# Mutating a minibinder against a CENP-V/GFA domain protein

The target is a CENP-V/GFA domain-containing protein from Mesangiospermae.

Target sequence: MYCLHICLLIAATRFIPEKPPFPTSAFMMESDMVMHYGGCHCRRVRWRVQAPSSVVALNCNCSICSMRSSIQFGVPSEKFELLGDSKEFLTTYTFGTHTAKHTFCKFCGITSFYVPRSNPDGFSITVSCVDPGTLTHVEIKHFDGQNWERSYNQTFASCSQGAGS

Starting binder: GEEEENKPLSKKELEKLGSELIKRKIKKYPQLKEISKEELIELAIDSGVFFVMVGSSNGYMTKKDFLENEEYFVWVILKYLDEKSQ

Structure prediction before any mutation:
């Protein structure tokens, strides 16, 4: 009696659930997806991602993003594939809580993608590391990571005012 | 109504929704007691920014987006706490 009760309580309280489906509203429409290839400067790190030909990318001024001068868009992990033996050329940098995984090519130093802390099952893709020819439009939004409350309201709140549905 | 749910969430609203979510889920996931208010707000905003990065047509997170994706946000918090402890 007690053993079964204890086992049921332990099972109910101790696990991290399996990843739920990525939020899929209108922004995960498969019919608009194209394959984008890219990687680092020396081409030792290569990948491909399924994403729209027109993307929204962020220019964030947090310390590490600012120091890299990077503009990035996101993809879920199931839409990202590392190619060939690229993993051999990756180095990972972490700091603070060690939740974001900042990957870069150990030869040329380029961070062509990284794993953000807010979506550990997703990748932030550096726009300028995408091969030419498949991104037809990039809408750049600026985000002040040091003043994120004000920046969030200024960057995104204007989209809700009389912009038409 | 629907218009209320379709406007961008403020920091105060994100804080309230996040705290209510923790209260509803803490019995199932006791480790949720480990997240600070500051961390919760930062993750909620970062997740909203990620929605923009993956091509949300509105360019922002609404109350409807938050409420419809609560299980995803819980998973994000749990993974964050797990990675942080390592």
């Amino acid at each position: 009696m007690y053993c079964l009760h204890i086992c049921l309580l332990i099972a109910a309280t101790r696990f991290i659930p399996e990843k739920p489906p990525f939020p899929t509203s209108a922004f995960m429409m498969e019919s608009d997806m194209v394959m984008h290839y890219g990687g680092c400067h020396c081409r030792r790190v290569r990948w491909r991602v399924q994403a729209p030909s027109s993307v929204v990318a962020l220019n964030c001024n947090c310390s590490i993003c600012s120091m890299r001068s990077s503009i990035q868009f996101g993809v879920p992990s199931e839409k990202f594939e590392l190619l060939g033996d690229s993993k051999e050329f990756l180095t990972t940098y972490t700091f603070g809580t060690h939740t974001a995984k900042h990957t870069f090519c150990k030869f040329c130093g380029i961070t062509s993608f990284y794993v953000p802390r807010s979506n550990p099952d997703g990748f932030s893709i550096t726009v300028s590391c995408v091969d030419p020819g498949t991104l037809t439009h990039v809408e750049i939004k600026h985000f002040d990571g040091q003043n994120w409350e004000r920046s969030y309201n200024q960057t995104f709140a204007s989209c809700s005012q009389g912009a038409g549905s | 109504g629907e218009e209320e749910e379709n406007k961008p969430l403020s920091k105060k609203e994100l804080e309230k929704l996040g705290s209510e979510l923790i209260k509803r889920k803490i019995k199932k996931y006791p480790q949720l007691k480990e997240i600070s208010k500051e961390e919760l707000i930062e993750l909620a905003i970062d997740s909203g920014v990620f929605f923009v990065m993956v091509g949300s047509s509105n360019g922002y997170m609404t109350k409807k987006d938050f409420l419809e994706n609560e299980e995803y946000f819980v998973w994000v918090i749990l993974k964050y706490l797990d990675e942080k402890s390592q």

All structures and changes in binding here are computed, not measured.

## 1. D46N/F51L

Predicted binding after D46N/F51L is about unchanged, so the starting design remains the baseline. On binder helix 4, D46 forms a salt bridge with target R117 and a backbone hydrogen bond to target S118. Neutral N46 loses both but still rests against S118, while L51 meets target P23 as the phenylalanine did. The salt bridge appears dispensable here.

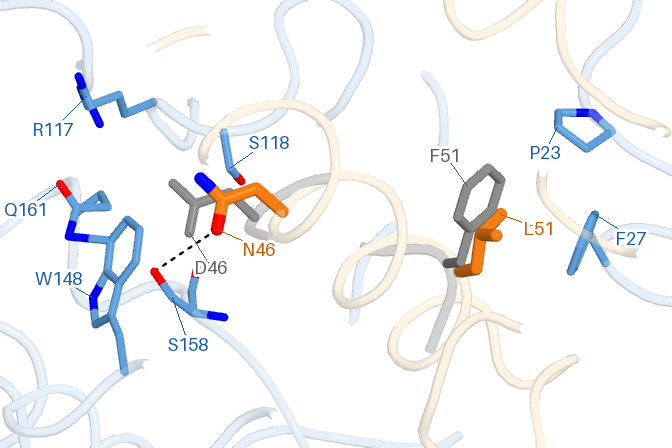
D46N/F51L near target P23, R117 and S118, with old side chains gray, new ones orange and target residues blue. Each close-up shows one of several predicted models, with close polar atoms joined by dashes; some don't hold up in repeat predictions, and the text doesn't count them.

## 2. P30A/L43V

Following P30A/L43V, the modelled complex is less stable, and the baseline stays. The mutant cannot be placed reliably, and the old contacts hardly explain why: binder P30, in helix 3, has no persistent partner, and L43, in helix 4, only grazes target R117 and S118. Valine's poor helix propensity may matter, but the mutations cannot be separated.

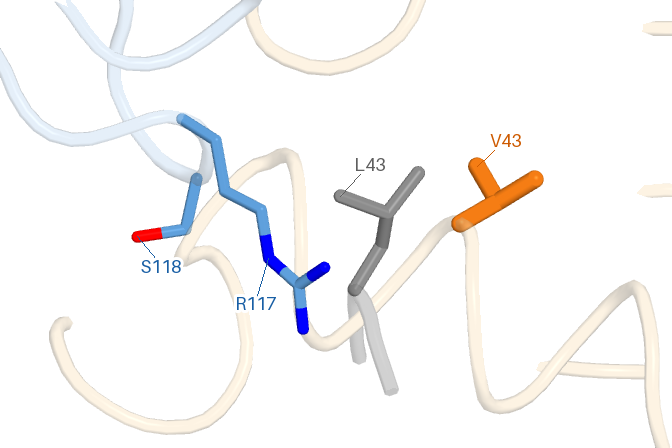
L43V overlaid on the baseline pose, beside target R117 and S118.

## 3. S47N/Y80L

With S47N/Y80L, computed binding holds roughly steady, and neither mutation is kept. Binder S47 only brushes target S118, whereas N47 hydrogen-bonds to its backbone. On helix 5, Y80 lies against target T97 and T99, and the smaller leucine scarcely reaches T99. Either the gain and loss cancel, or neither matters much.

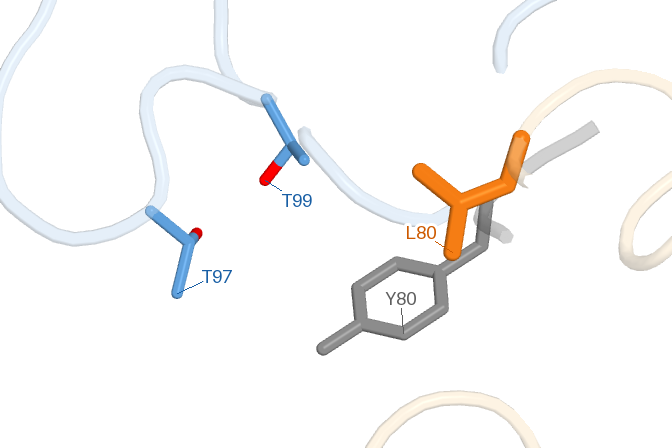
Y80L beside target T97 and T99.

## 4. S47T/Y60R

The S47T/Y60R mutant is predicted to bind better and becomes the baseline. In a binder loop, Y60 leans on target F156. Arginine keeps that contact, extends along target Y152 and hydrogen-bonds to N153. Its long stem and polar tip plausibly suit this partly aromatic, partly polar target helix. Binder T47 only skims target S118 and N119, but helix 4 gains packing elsewhere, so either mutation could contribute.

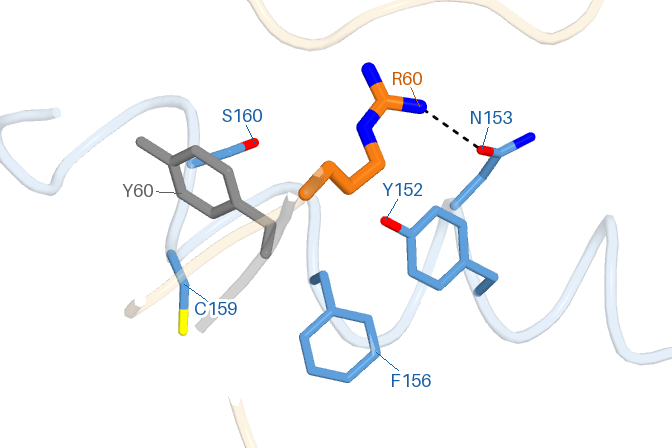
Y60R with target Y152, N153 and F156.

## 5. Q31M/D46Y

Binding after Q31M/D46Y is expected to be much the same, leaving the baseline in place. Binder Q31 hydrogen-bonds to the backbone of target F15, while methionine lies against the flanking R14 and I16. Binder Y46 trades the salt bridge with target R117 for contact with F143, retaining S118. Again, position 46 seems not to need a charge.

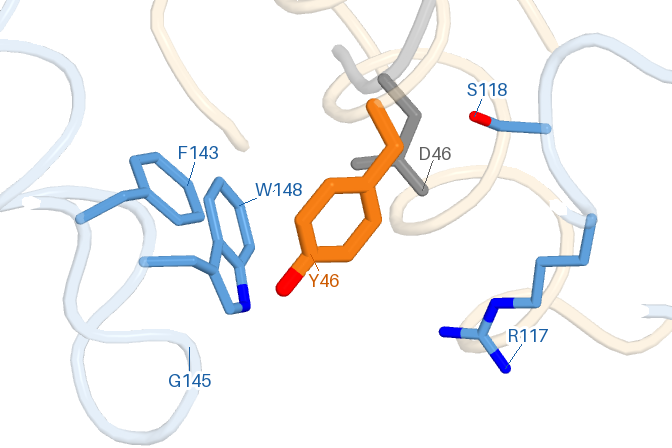
D46Y among target R117, S118 and F143.

## 6. E42R/Y72L

Following E42R/Y72L, the predicted complex is far less stable, with no dependable pose, and the mutant is dropped. Binder E42 pairs with target R117, so arginine would bring like charges together. Binder Y72 covers P20, F22 and P23 in the target's proline-rich loop. Aromatic rings stack well against proline, and leucine may be a poor substitute, though either mutation could be responsible.

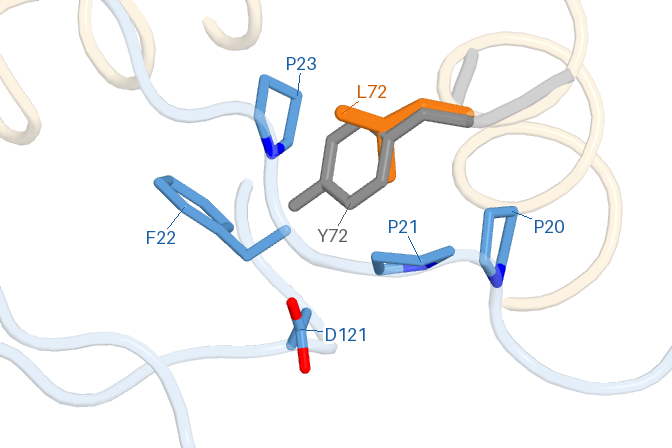
Y72L overlaid on the baseline pose, near target P20, F22 and P23.

## 7. S56T/L78D

With S56T/L78D, modelled binding deteriorates sharply, and the baseline stands. No trustworthy pose emerges, leaving only the old contacts to interpret. Binder loop residue S56 hydrogen-bonds with target P23 and S25, where an added methyl might crowd the fit. On helix 5, L78 covers target I16 and P17, a nonpolar patch that would poorly compensate aspartate for losing water.

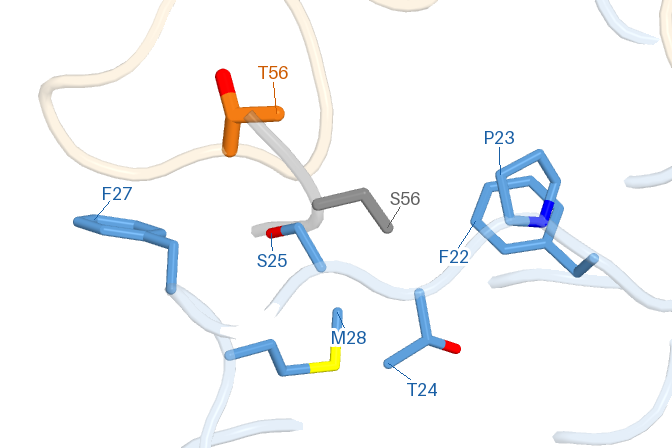
S56T overlaid on the baseline pose, near target P23, T24 and S25.

## 8. A44L/R60F

Against the baseline, A44L/R60F comes out better in the prediction and is carried forward. Binder position 44 makes no lasting target contact as either residue. F60 stays against target Y152 and F156 but loses the hydrogen bond to N153, while a backbone hydrogen bond to Y152 passes from binder M61 to L9. These contacts do not clearly explain the gain; L44 might improve the binder's internal packing.

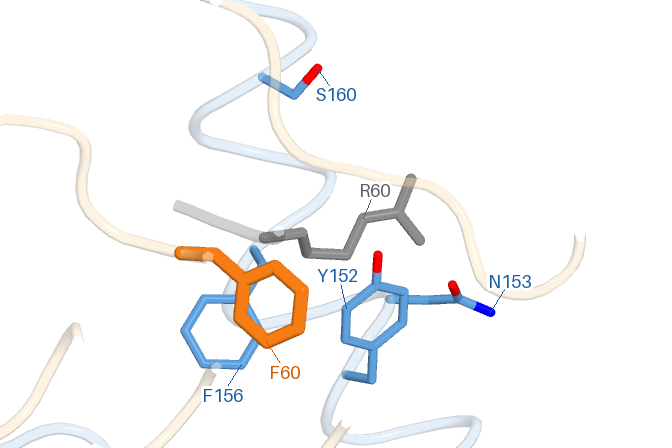
R60F with target Y152, N153 and F156.

## 9. F50L/G55N/V76I

Predicted binding after F50L/G55N/V76I is improved, giving a new baseline. Binder L50 keeps target F22 and G74 and adds V75, while giving up P116, N119 and G122. Where binder G55 had no regular partner, asparagine nestles against target T24 and S25 and hydrogen-bonds to the backbone of P23 and S25, a natural job for an amide beside a loop.

Binder V76 only grazed target S118, but the larger isoleucine reaches N119, P120 and D121. Binder T47 also gains a hydrogen bond to target N119. No single mutation can take the credit.

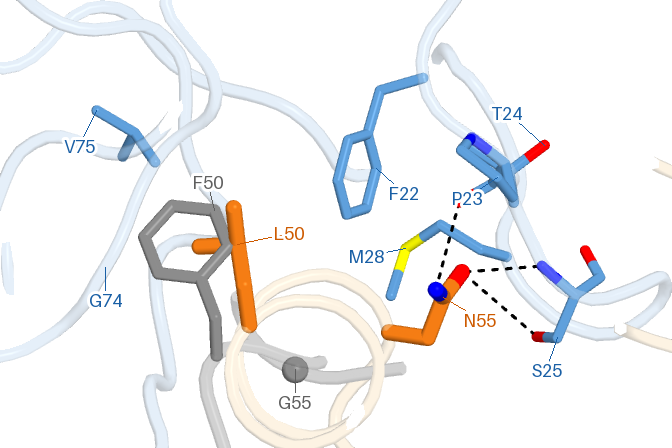
F50L and G55N with target F22, P23, T24, S25, G74 and V75.

## 10. E34K/T47D/F60R

Following E34K/T47D/F60R, the computed complex is much less stable, and the mutant is discarded. Reversing the charge at binder position 34, in helix 3, removes a salt bridge with target R14. D47 loses threonine's hydrogen bond to target N119. R60 keeps contact with target Y152 and adds a bond to its backbone, so the other mutations look the likelier causes.

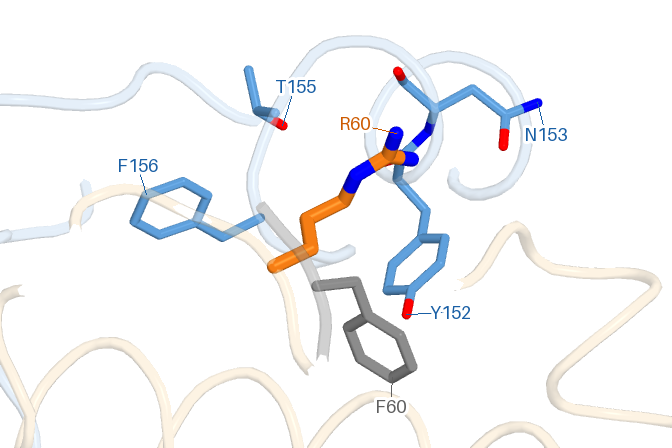
F60R beside target Y152, N153 and F156.

## 11. T47M/W75Y

With T47M/W75Y, predicted binding falls far below the baseline, which is retained. Methionine cannot replace binder T47's hydrogen bond to target N119. On helix 5, W75 spans target P17, K19, P20 and D121; tyrosine keeps K19 and P20 but exchanges the others for I16 and E18. The broader indole may bridge these target loops better, although its effect is not isolated.

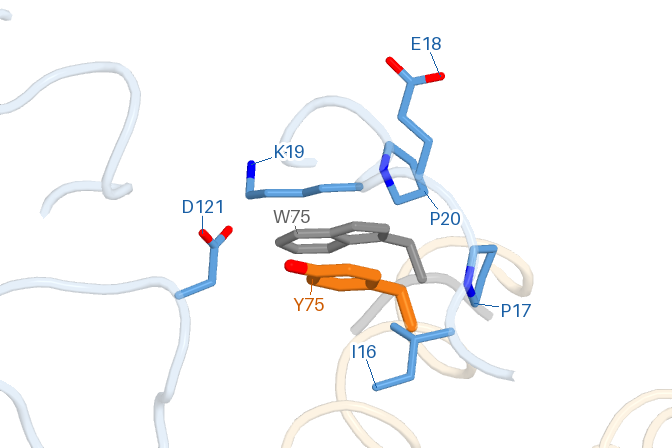
W75Y with target I16 through P20 and D121.

## 12. L50V/F51Y

The L50V/F51Y mutant is predicted to bind worse than the baseline and is not kept. Shortening binder L50 preserves contact with target F22 but loses the strand residues G74 and V75. Binder Y51 still meets target F22 and P23 but loses S25. Both phenylalanine and leucine at position 50 reach that strand, suggesting valine is too short, though the new hydroxyl at 51 may also cost something.

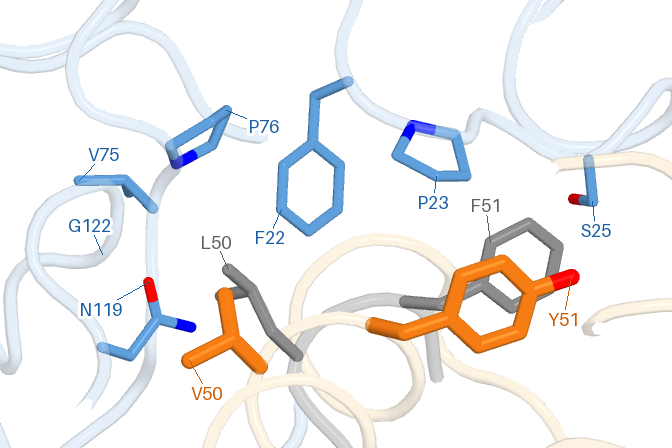
L50V/F51Y near target F22, P23, S25 and V75.

## 13. T47D/W75Y

Modelled binding after T47D/W75Y is greatly reduced, so the baseline stays. The mutations put at risk binder T47's bond to target N119 and W75's fit against the proline-rich loop, and no convincing pose results. Mutant 11 differs only in having methionine at 47 and could still be placed, which hints that aspartate is especially unwelcome there.

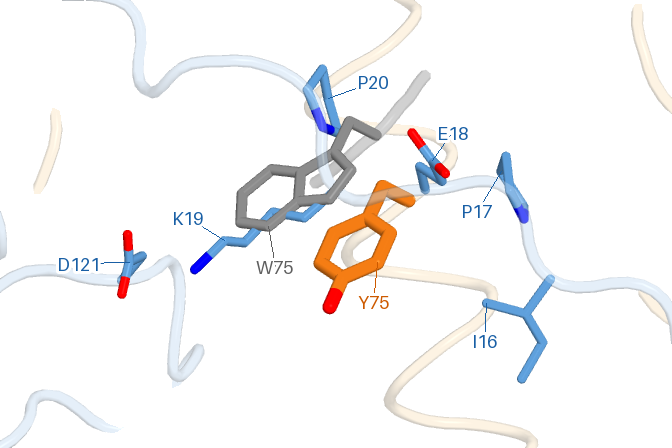
W75Y beside target P17, K19, P20 and D121.

## 14. K11T/F60R

Following K11T/F60R, the predicted complex is more stable, and this becomes the baseline. On binder helix 2, K11 forms a salt bridge with target E149. Threonine gives up the charge pairing but fits against E149, Y152 and N153, hydrogen-bonding to the last. Binder R60 extends phenylalanine's contact with target Y152 to N153 and F156, and bonds to the N153 backbone.

Both new residues converge on the same target helix and may cooperate. Swaps in each direction between arginine and phenylalanine at 60 have now accompanied gains, so the partner mutations probably matter.

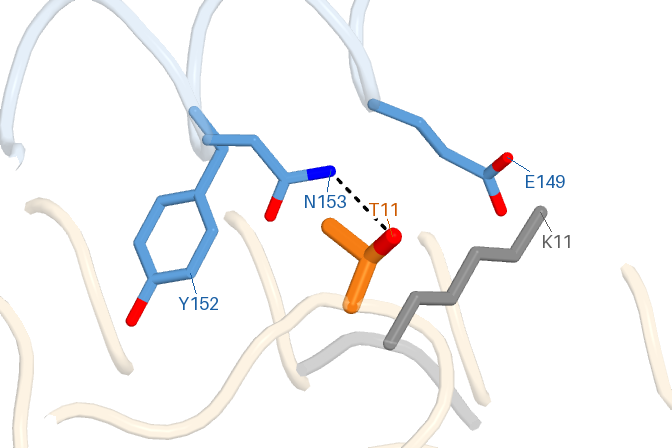
K11T with target E149, Y152 and N153.

## 15. E42K/E71V

With E42K/E71V, computed binding stays about level, and the baseline is unchanged. Binder K42 replaces the salt bridge to target R117 with a nearby like charge, while V71 touches target P20 as glutamate did. Tolerance of this reversal points toward Y72L as the main problem in mutant 6, although both the background and the basic residue differ.

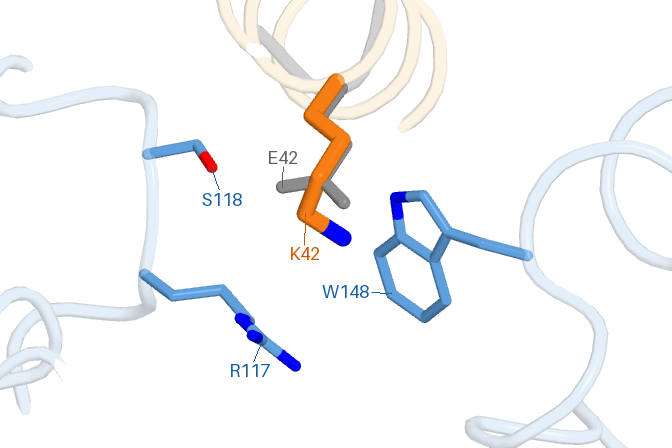
E42K near target R117, S118 and W148.

## 16. N55W/N69W

Against the baseline, N55W/N69W is predicted to bind far worse and is set aside. Binder position 55 loses its hydrogen bonds to the backbone of target P23 and S25, and the tryptophan meets V56 instead. On helix 5, W69 adds target F22 to the existing P23 contact. The binder sits differently overall, suggesting that the original arrangement cannot accommodate the added bulk.

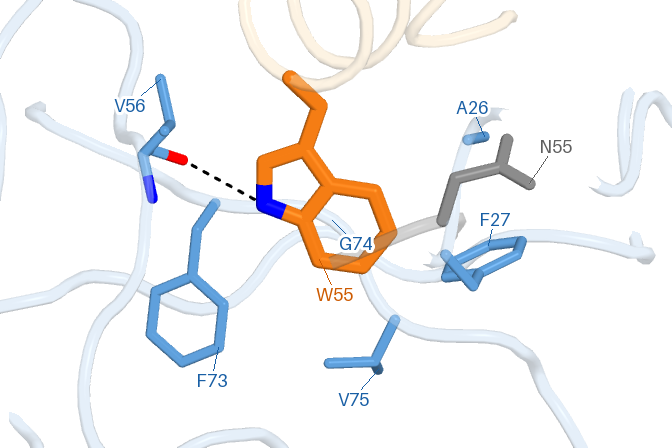
N55W with the old binder overlaid on the new pose, near target F27, V56 and F73 through V75.

## The final design

The best design is mutant 14, which carries K11T/A44L/S47T/F50L/G55N/Y60R/V76I relative to the start. It is predicted to bind far better than the starting binder, with a confidently modelled interface.

Final sequence: GEEEENKPLSTKELEKLGSELIKRKIKKYPQLKEISKEELIELLIDTGVLFVMVNSSNGRMTKKDFLENEEYFVWIILKYLDEKSQ

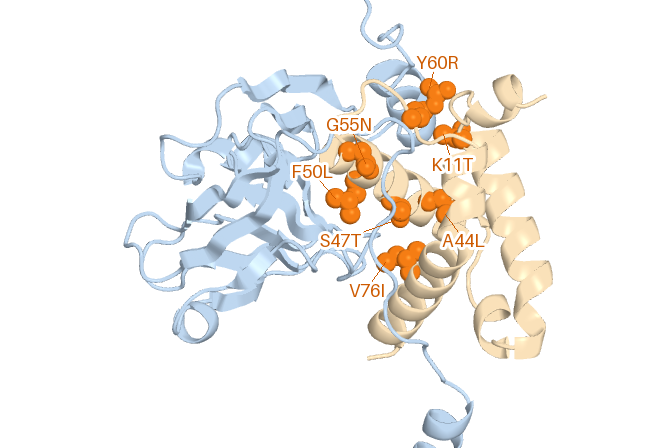
The final complex, with the target pale blue, the binder pale orange and side chains that differ from the start as orange spheres.

## What this target wants from a binder

The predictions favor a hydrophobic face on binder helix 4. L50, F51, M53 and V54 cover target F22, P23 and the strands around V56 and G74, while I45, V49 and V52 meet the target's aromatic W148, Y152 and F156. On helix 5, they favor large aromatics at 72 and 75 and leucine at 78 against the proline-rich loop, with isoleucine at 76 reaching target P120.

Around this core, the favored polar residues are compact hydrogen bonders: T11 for target N153, T47 for N119, and N55 for the backbone of P23 and S25. Binder position 60 suits a large side chain against target Y152, with arginine favored alongside T11. Salt bridges from binder 42 or 46 to target R117 appear individually expendable.

Since the mutations came in groups, what to avoid is inferred. The predictions argue against aspartate or methionine at binder position 47, valine at 50, smaller side chains at 72 and 75, an acid at 78, and tryptophans at 55 and 69 together. Charge reversal at 34 and the P30A/L43V pair also warrant caution.